Client: My target is a bacterial DUF982 domain-containing protein: MPWGVEDAVKHTHKATTPALQALWVKVANTCLAHTGDEGRAIREANAVVARQVEHPHHIPPEQG

My starting design is an antibody Fv: VH: QVQLQQWGAGLLKPSETLSLTCAVYGGSLRNHHWSWIRQPPGKGLEWIGEIFNRSTTKYNPSLKSRVTMSVDTSKNQFSLKVSSVTAADTAVYFCARGFDVNGNTAVWGKGTTVTVSS VL: QSVLTQPPSASGTPGQRVSISCSGSSSYIENGEVWWYQQLPGTAPKLLIFDNNKRPSGVPDRFSGSKSGTSASLAISGLRSEDEADYYCAADDDITALFVFGTGTKVTVL

Folding the sequences together gives this model.
């Protein structure tokens, strides 16, 4: 099942803003669709969010 | 700066329900993780659980069947209940705001001592 | 068995370097981030290191963190008497984000 924005904070403490939650969802659902591997999708989405927190100028517009 | 003030009953009998409250001053509850941590006398820290945005809860699996956390947004407070207490629940209980990934210090309450008598 | 294991104690003399290890699984240590807390006697814990090796504002640079494989380390250089405290690592699971503290290390300044 695809993830929604409410699922991001269940898998990482770093997705605390709507923009980071939307980024998490995009990466997780894209990776799940490509690989069929839920654990890998979650880890990849977590890693992308973590990198975005370190380099915040790349965050896409917030979905509200 | 955000400050936390916590309170609750400090002396309980076995089988009672522990109930603690943490008030948040100088900030909003929204978009932060709010946690409870405990420390039995002379022992280490044990994470109890956390709540995000009033509804998303996560609990330590060893405690999950007995633990409930909630938020009262009108009072800017979050709370912990632990049912069916025993002597093993005797500890100092801390409320805390989660980690600040931008380098600001996490915020902790001063702690509440809870003793479960025999 | 505790998820994150630390030595129960460490000691040094003023000016020395003390290191504290934190060992865990790949899901807690290798694939995620490690935090370190200092707890002075009778006080609430204070965040010392986040994201493996970063210091919050106000934490002296003599505290440093590192990570390799399934082991993380906190180093205290230039040991001072006020560093006598309990130190805890912490991490979350790389899937469930369940959080855990390490077993704790009491640092004594001789």

How does it sit?

Consultant: Every structure and outcome here is a computed prediction, untested by experiment. Numbering is sequential along each chain; antibody residues are marked VH or VL, and unmarked ones are the target's.

VH His33, VH Glu50 and VL Asp92 surround His13, while VL Glu33 and VL Asp51 pair with Lys14. VH Phe52 covers Val9 and Thr16, and VL Ile95 lies against the helix bearing Gly39, Ile42 and Arg43.

Client: VL Ala97 touches His11. Does the VL A97P variant bind less or more avidly?

Consultant: Less avidly, by prediction, so the start remains our baseline. Proline meets Lys10 instead, and although VL Asn31 gains Arg43, neighbouring contacts with His13, Ile42 and Asn46 are lost. The rigid ring may distort the loop.

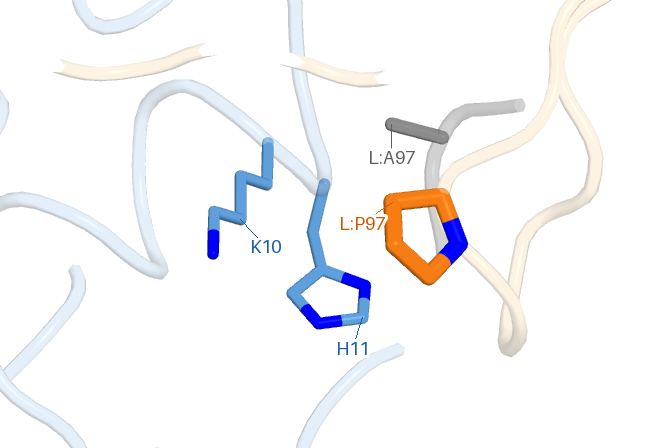
VL A97P near Lys10 and His11, with the old binder laid onto the new pose (old side chain gray, new orange, target blue). Here and below, any dashes link polar atoms that lie close in one sampled model; the text counts only contacts that most of the models share.

Client: VH Asn102 grazes Val53. With VH N102V, is binding tightened or loosened?

Consultant: Tightened, by the look of the prediction, and this becomes the baseline. Valine has no stable target contact, so the contacts leave the gain unexplained.

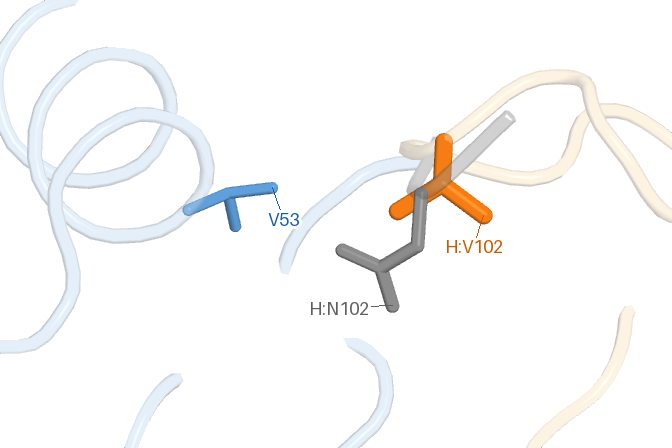
VH N102V near Val53.

Client: Should I expect VH F52Y + VL E33D + VL D51N + VL I95Y to boost binding? The phenylalanine covers Val9 and Thr16, both acids pair with Lys14, and the isoleucine meets His11, Gly39, Ile42 and Arg43.

Consultant: No, expect a steep decline. VH Tyr52 trades Thr16 for a hydrogen bond to Gln21, and VL Tyr95 adds packing against His11. VL Asp33 keeps its salt bridge, while VL Asn51 forms none. No single change can be blamed.

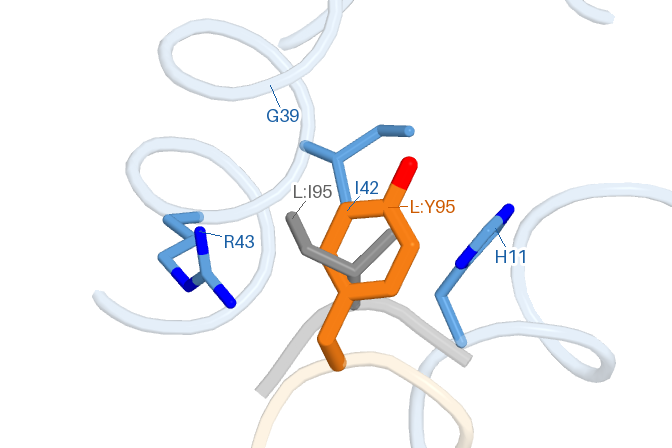
VL I95Y with His11, Gly39, Ile42 and Arg43.

Client: VH His33 rests against His13. Does VH H33L bind less or more avidly than the baseline?

Consultant: Far less avidly, the prediction suggests, and no reliable bound arrangement emerges. Branched leucine may be a poor substitute for a flat ring here.

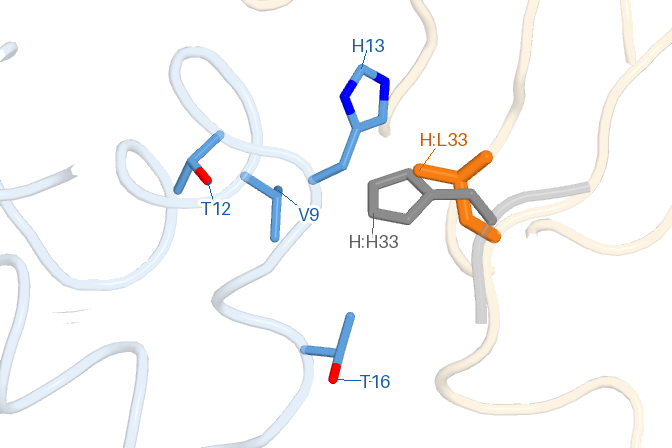
VH H33L laid onto the earlier design's pose, near Val9, Thr12, His13 and Thr16.

Client: VL Asp92 touches and hydrogen-bonds to His13. Does VL D92E tighten or loosen binding?

Consultant: It loosens it, as modelled. Glutamate keeps the same contacts, so they offer no explanation, though its extra length may fit awkwardly.

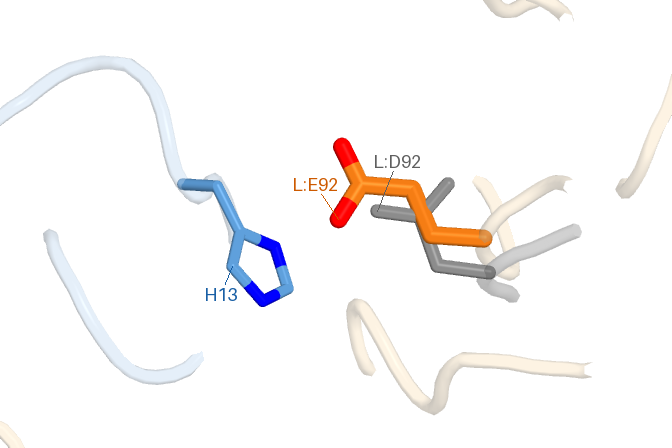
VL D92E beside His13.

Client: Should I expect a boost from VH H33F, replacing that histidine against His13?

Consultant: Yes, a boost is predicted, and we carry it forward. Phenylalanine keeps His13 and also reaches Val9 and Thr16. Given leucine's result, aromatic shape probably matters more than greasiness alone.

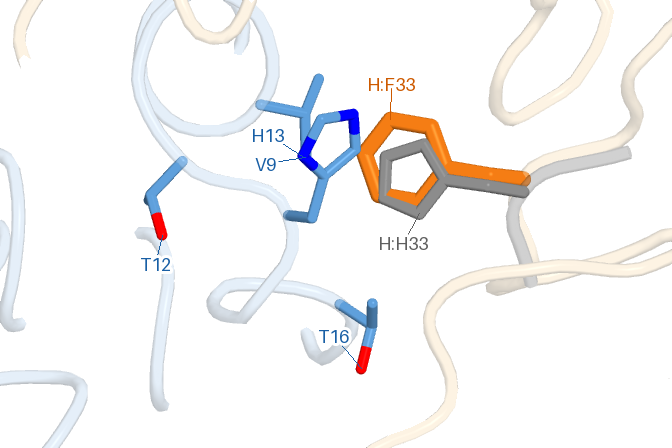
VH H33F with Val9, Thr12, His13 and Thr16.

Client: Does VH F52E + VH K58Q + VL K54R + VL A97Q bind less or more avidly? In order, the originals contact Val9 and Thr16, the Lys10 backbone, Glu54, and His11.

Consultant: Far less avidly, by prediction, with no dependable placement on the target. Putting a charge against nonpolar Val9 could be costly, but that change is not isolated.

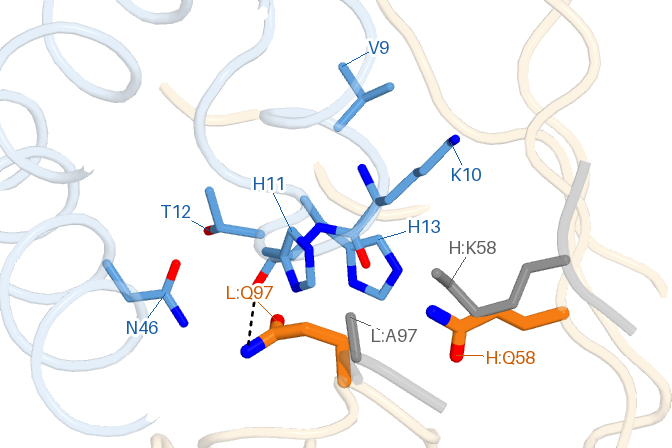
VL A97Q + VH K58Q near Val9, Lys10, His11, Thr12, His13 and Asn46.

Client: VL Glu33 pairs with Lys14. With VL E33D alone, is binding tightened or loosened?

Consultant: Seemingly neither in the prediction, so the baseline stays. Aspartate keeps the salt bridge, suggesting that either acid can reach the flexible lysine.

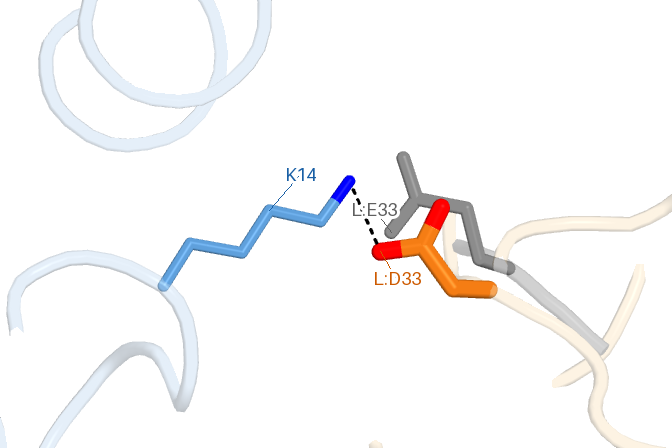
VL E33D beside Lys14.

Client: Should VH G98L + VH F99P + VH V102N + VL A97G boost binding? VH Phe99 touches His13 and VL Ala97 touches His11; the others lack lasting contacts.

Consultant: No, expect a large decline. VH Pro99 loses His13, VH Leu98 only brushes it, and VL Gly97 skims Lys10 and His13. VH Asn102 holds nothing and reverses an earlier gain. Thinner packing around His13 and altered loop flexibility may both contribute.

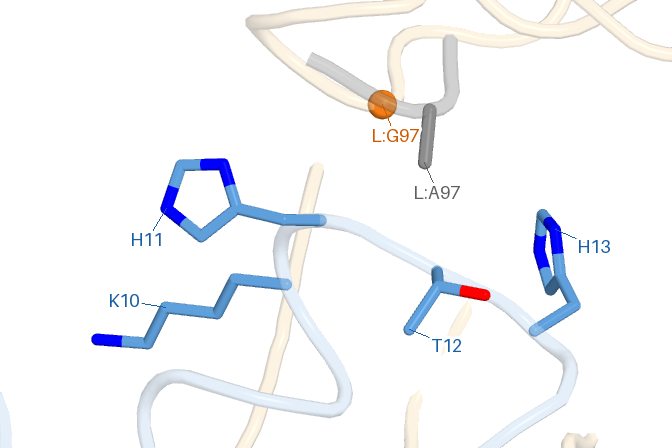
VL A97G near Lys10, His11, Thr12 and His13.

Client: Does VH E50D + VH T56R + VH F99I + VL D92E bind less or more avidly? The threonine touches Val9 and Lys10, and the rest contact His13.

Consultant: Much less avidly, as computed. Both acids still hydrogen-bond to His13, but VH Asp50 loses its packing there and VH Ile99 hardly reaches. VH Arg56 leaves Lys10 and bonds to the Val9 backbone. VL D92E, unfavourable alone, probably explains part of the drop.

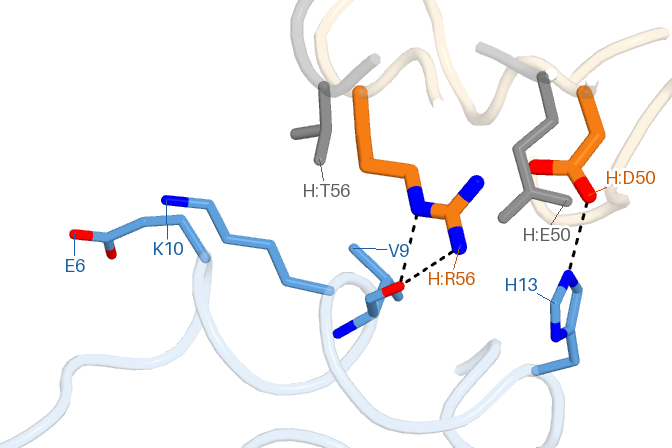
VH T56R + VH E50D with Glu6, Val9, Lys10 and His13.

Client: VH Phe99 leans on His13. Does VH F99L tighten or loosen binding?

Consultant: Seemingly neither, by prediction, so phenylalanine stays. Leucine only grazes His13, while VL Lys54 gains packing against Glu54. This ring appears dispensable.

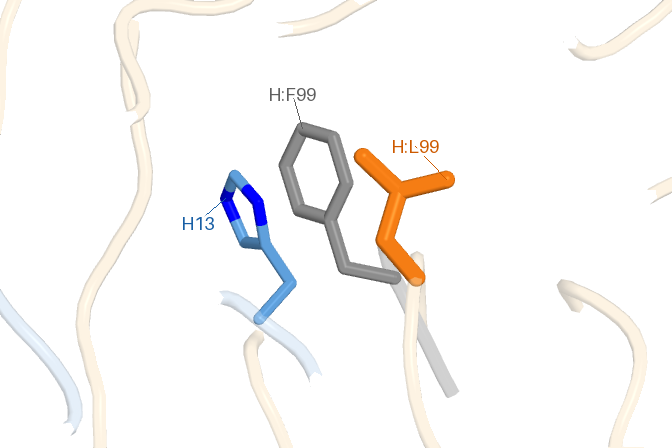
VH F99L beside His13.

Client: VL Ile95 covers Gly39, Ile42 and Arg43, with a backbone hydrogen bond to His11. Should I expect a boost from VL I95L?

Consultant: No, expect no change, and the baseline stands. Leucine preserves those contacts, and VL Ala97 picks up Thr12. The helix surface seems to accept either similarly sized hydrocarbon.

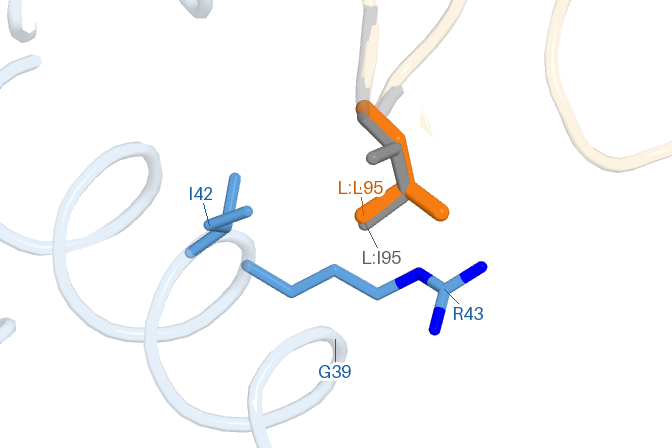
VL I95L against Gly39, Ile42 and Arg43.

Client: VH Thr56 touches Val9 and Lys10. Does VH T56E bind less or more avidly?

Consultant: Less avidly, as modelled. Glutamate keeps Val9 but loses Lys10, despite their opposite charges. Compact threonine may simply fit better.

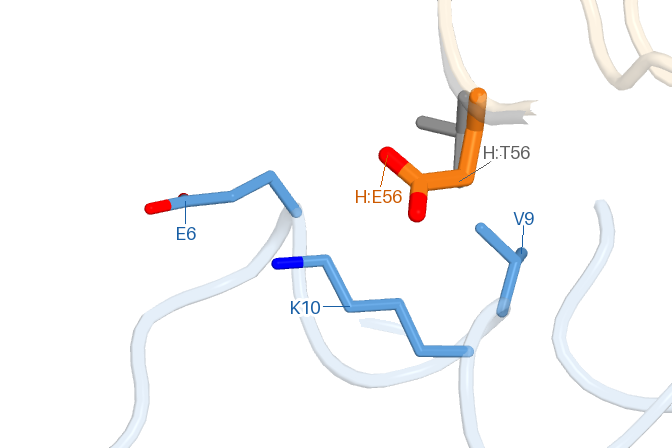
VH T56E near Glu6, Val9 and Lys10.

Client: With VH N31E + VH G98L + VH A106G + VL E33D, is binding tightened or loosened? VH Asn31 skims Thr16, VL Glu33 pairs with Lys14, and the others have no consistent contact.

Consultant: Tightened, going by the prediction, and the whole set joins the baseline. VH Glu31 brushes Thr16, Thr17 and Pro18, VL Asp33 keeps the bridge, and VH Leu98 and VH Gly106 hold nothing. VL E33D is neutral alone, which hints at the VH changes, but the contacts reveal no clear cause.

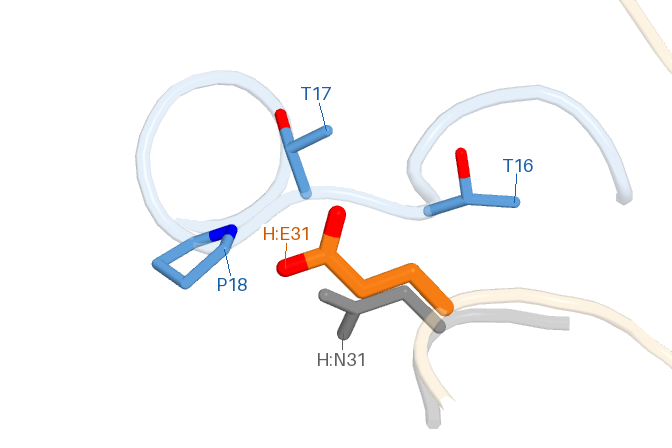
VH N31E near Thr16, Thr17 and Pro18.

Client: Should VH T56I + VH K58D + VL D51N + VL D94E boost binding? In order, the originals contact Val9 and Lys10, the Lys10 backbone, Lys14, and Arg43 and Asn46.

Consultant: No, expect a sharp decline. VH Ile56 adds Glu6, but VH Asp58 loses the hydrogen bond, VL Asn51 loses Lys14, and VL Glu94 keeps only Asn46. These losses may add up.

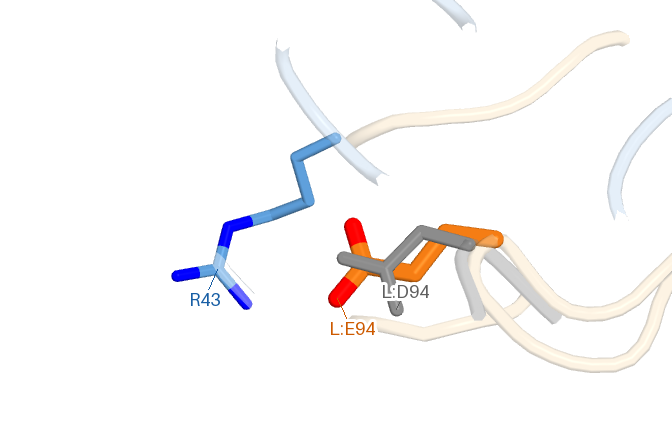
VL D94E beside Arg43.

Client: VL Asp51 forms a salt bridge with Lys14. Does VL D51E bind less or more avidly?

Consultant: About equally avidly, by prediction, so aspartate stays. Glutamate scarcely reaches Lys14, suggesting this bridge is expendable, perhaps because VL Asp33 also pairs there.

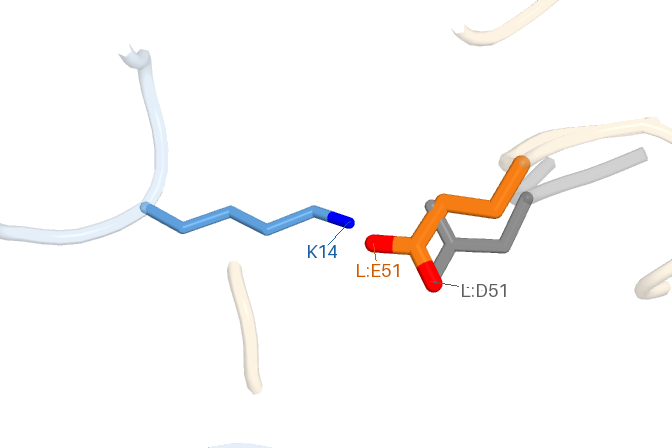
VL D51E beside Lys14.

Client: Does VH F99Y + VL K54R + VL D92E + VL A97L tighten or loosen binding? The phenylalanine and aspartate contact His13, the lysine pairs with Glu54, and the alanine touches His11 and Thr12.

Consultant: It loosens it greatly, as modelled. VH Tyr99 adds a hydrogen bond to His13, VL Glu92 keeps its contacts, and VL Leu97 adds Lys10 and His13, but VL Arg54 loses the salt bridge. Crowding around His13 could outweigh the added contacts, and VL D92E is already a liability alone.

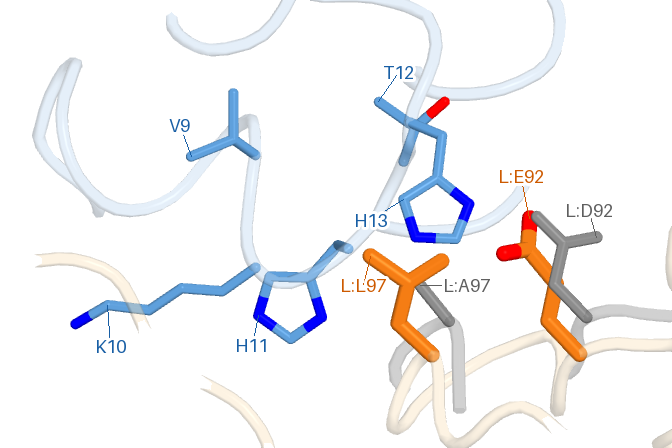
VL A97L + VL D92E with Val9, Lys10, His11, Thr12 and His13.

Client: Which design is best overall?

Consultant: The one carrying VH N31E + VH H33F + VH G98L + VH N102V + VH A106G + VL E33D, which is predicted to bind far better than the start, with a confidently modelled interface: VH: QVQLQQWGAGLLKPSETLSLTCAVYGGSLREHFWSWIRQPPGKGLEWIGEIFNRSTTKYNPSLKSRVTMSVDTSKNQFSLKVSSVTAADTAVYFCARLFDVVGNTGVWGKGTTVTVSS VL: QSVLTQPPSASGTPGQRVSISCSGSSSYIENGDVWWYQQLPGTAPKLLIFDNNKRPSGVPDRFSGSKSGTSASLAISGLRSEDEADYYCAADDDITALFVFGTGTKVTVL

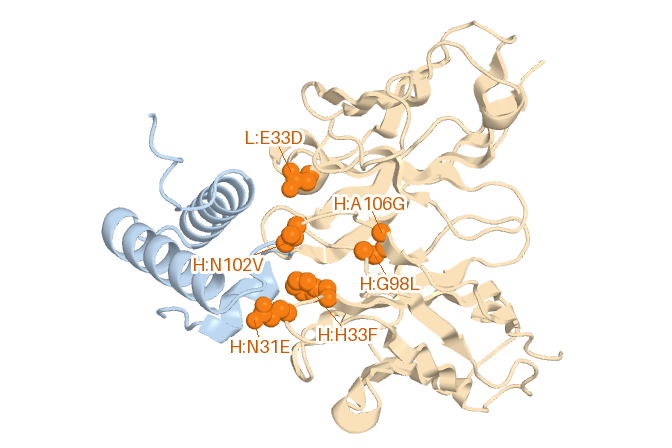
The final complex, target pale blue and binder pale orange, with side chains that differ from the start as orange spheres.

Client: What does this target want from a binder?

Consultant: The predictions favor a close fit around His13: phenylalanine at VH 33, aspartate at VL 92, and the retained VH Glu50, with phenylalanine or leucine at VH 99. Lys14 accepts either acid at VL 33, and the helix around Ile42 takes isoleucine or leucine at VL 95. Compact VH Thr56 and VL Ala97 suit the stretch from Val9 to Thr12, and VH Val102 helps without a steady contact. VH Phe52, VH Lys58, VL Lys54 and VL Asp94 also line the interface, though no variant isolates their worth.

The predictions argue against leucine at VH 33, glutamate at VH 56 or VL 92, and proline at VL 97. They also discourage replacing several firmly contacting residues at once, even when new contacts appear.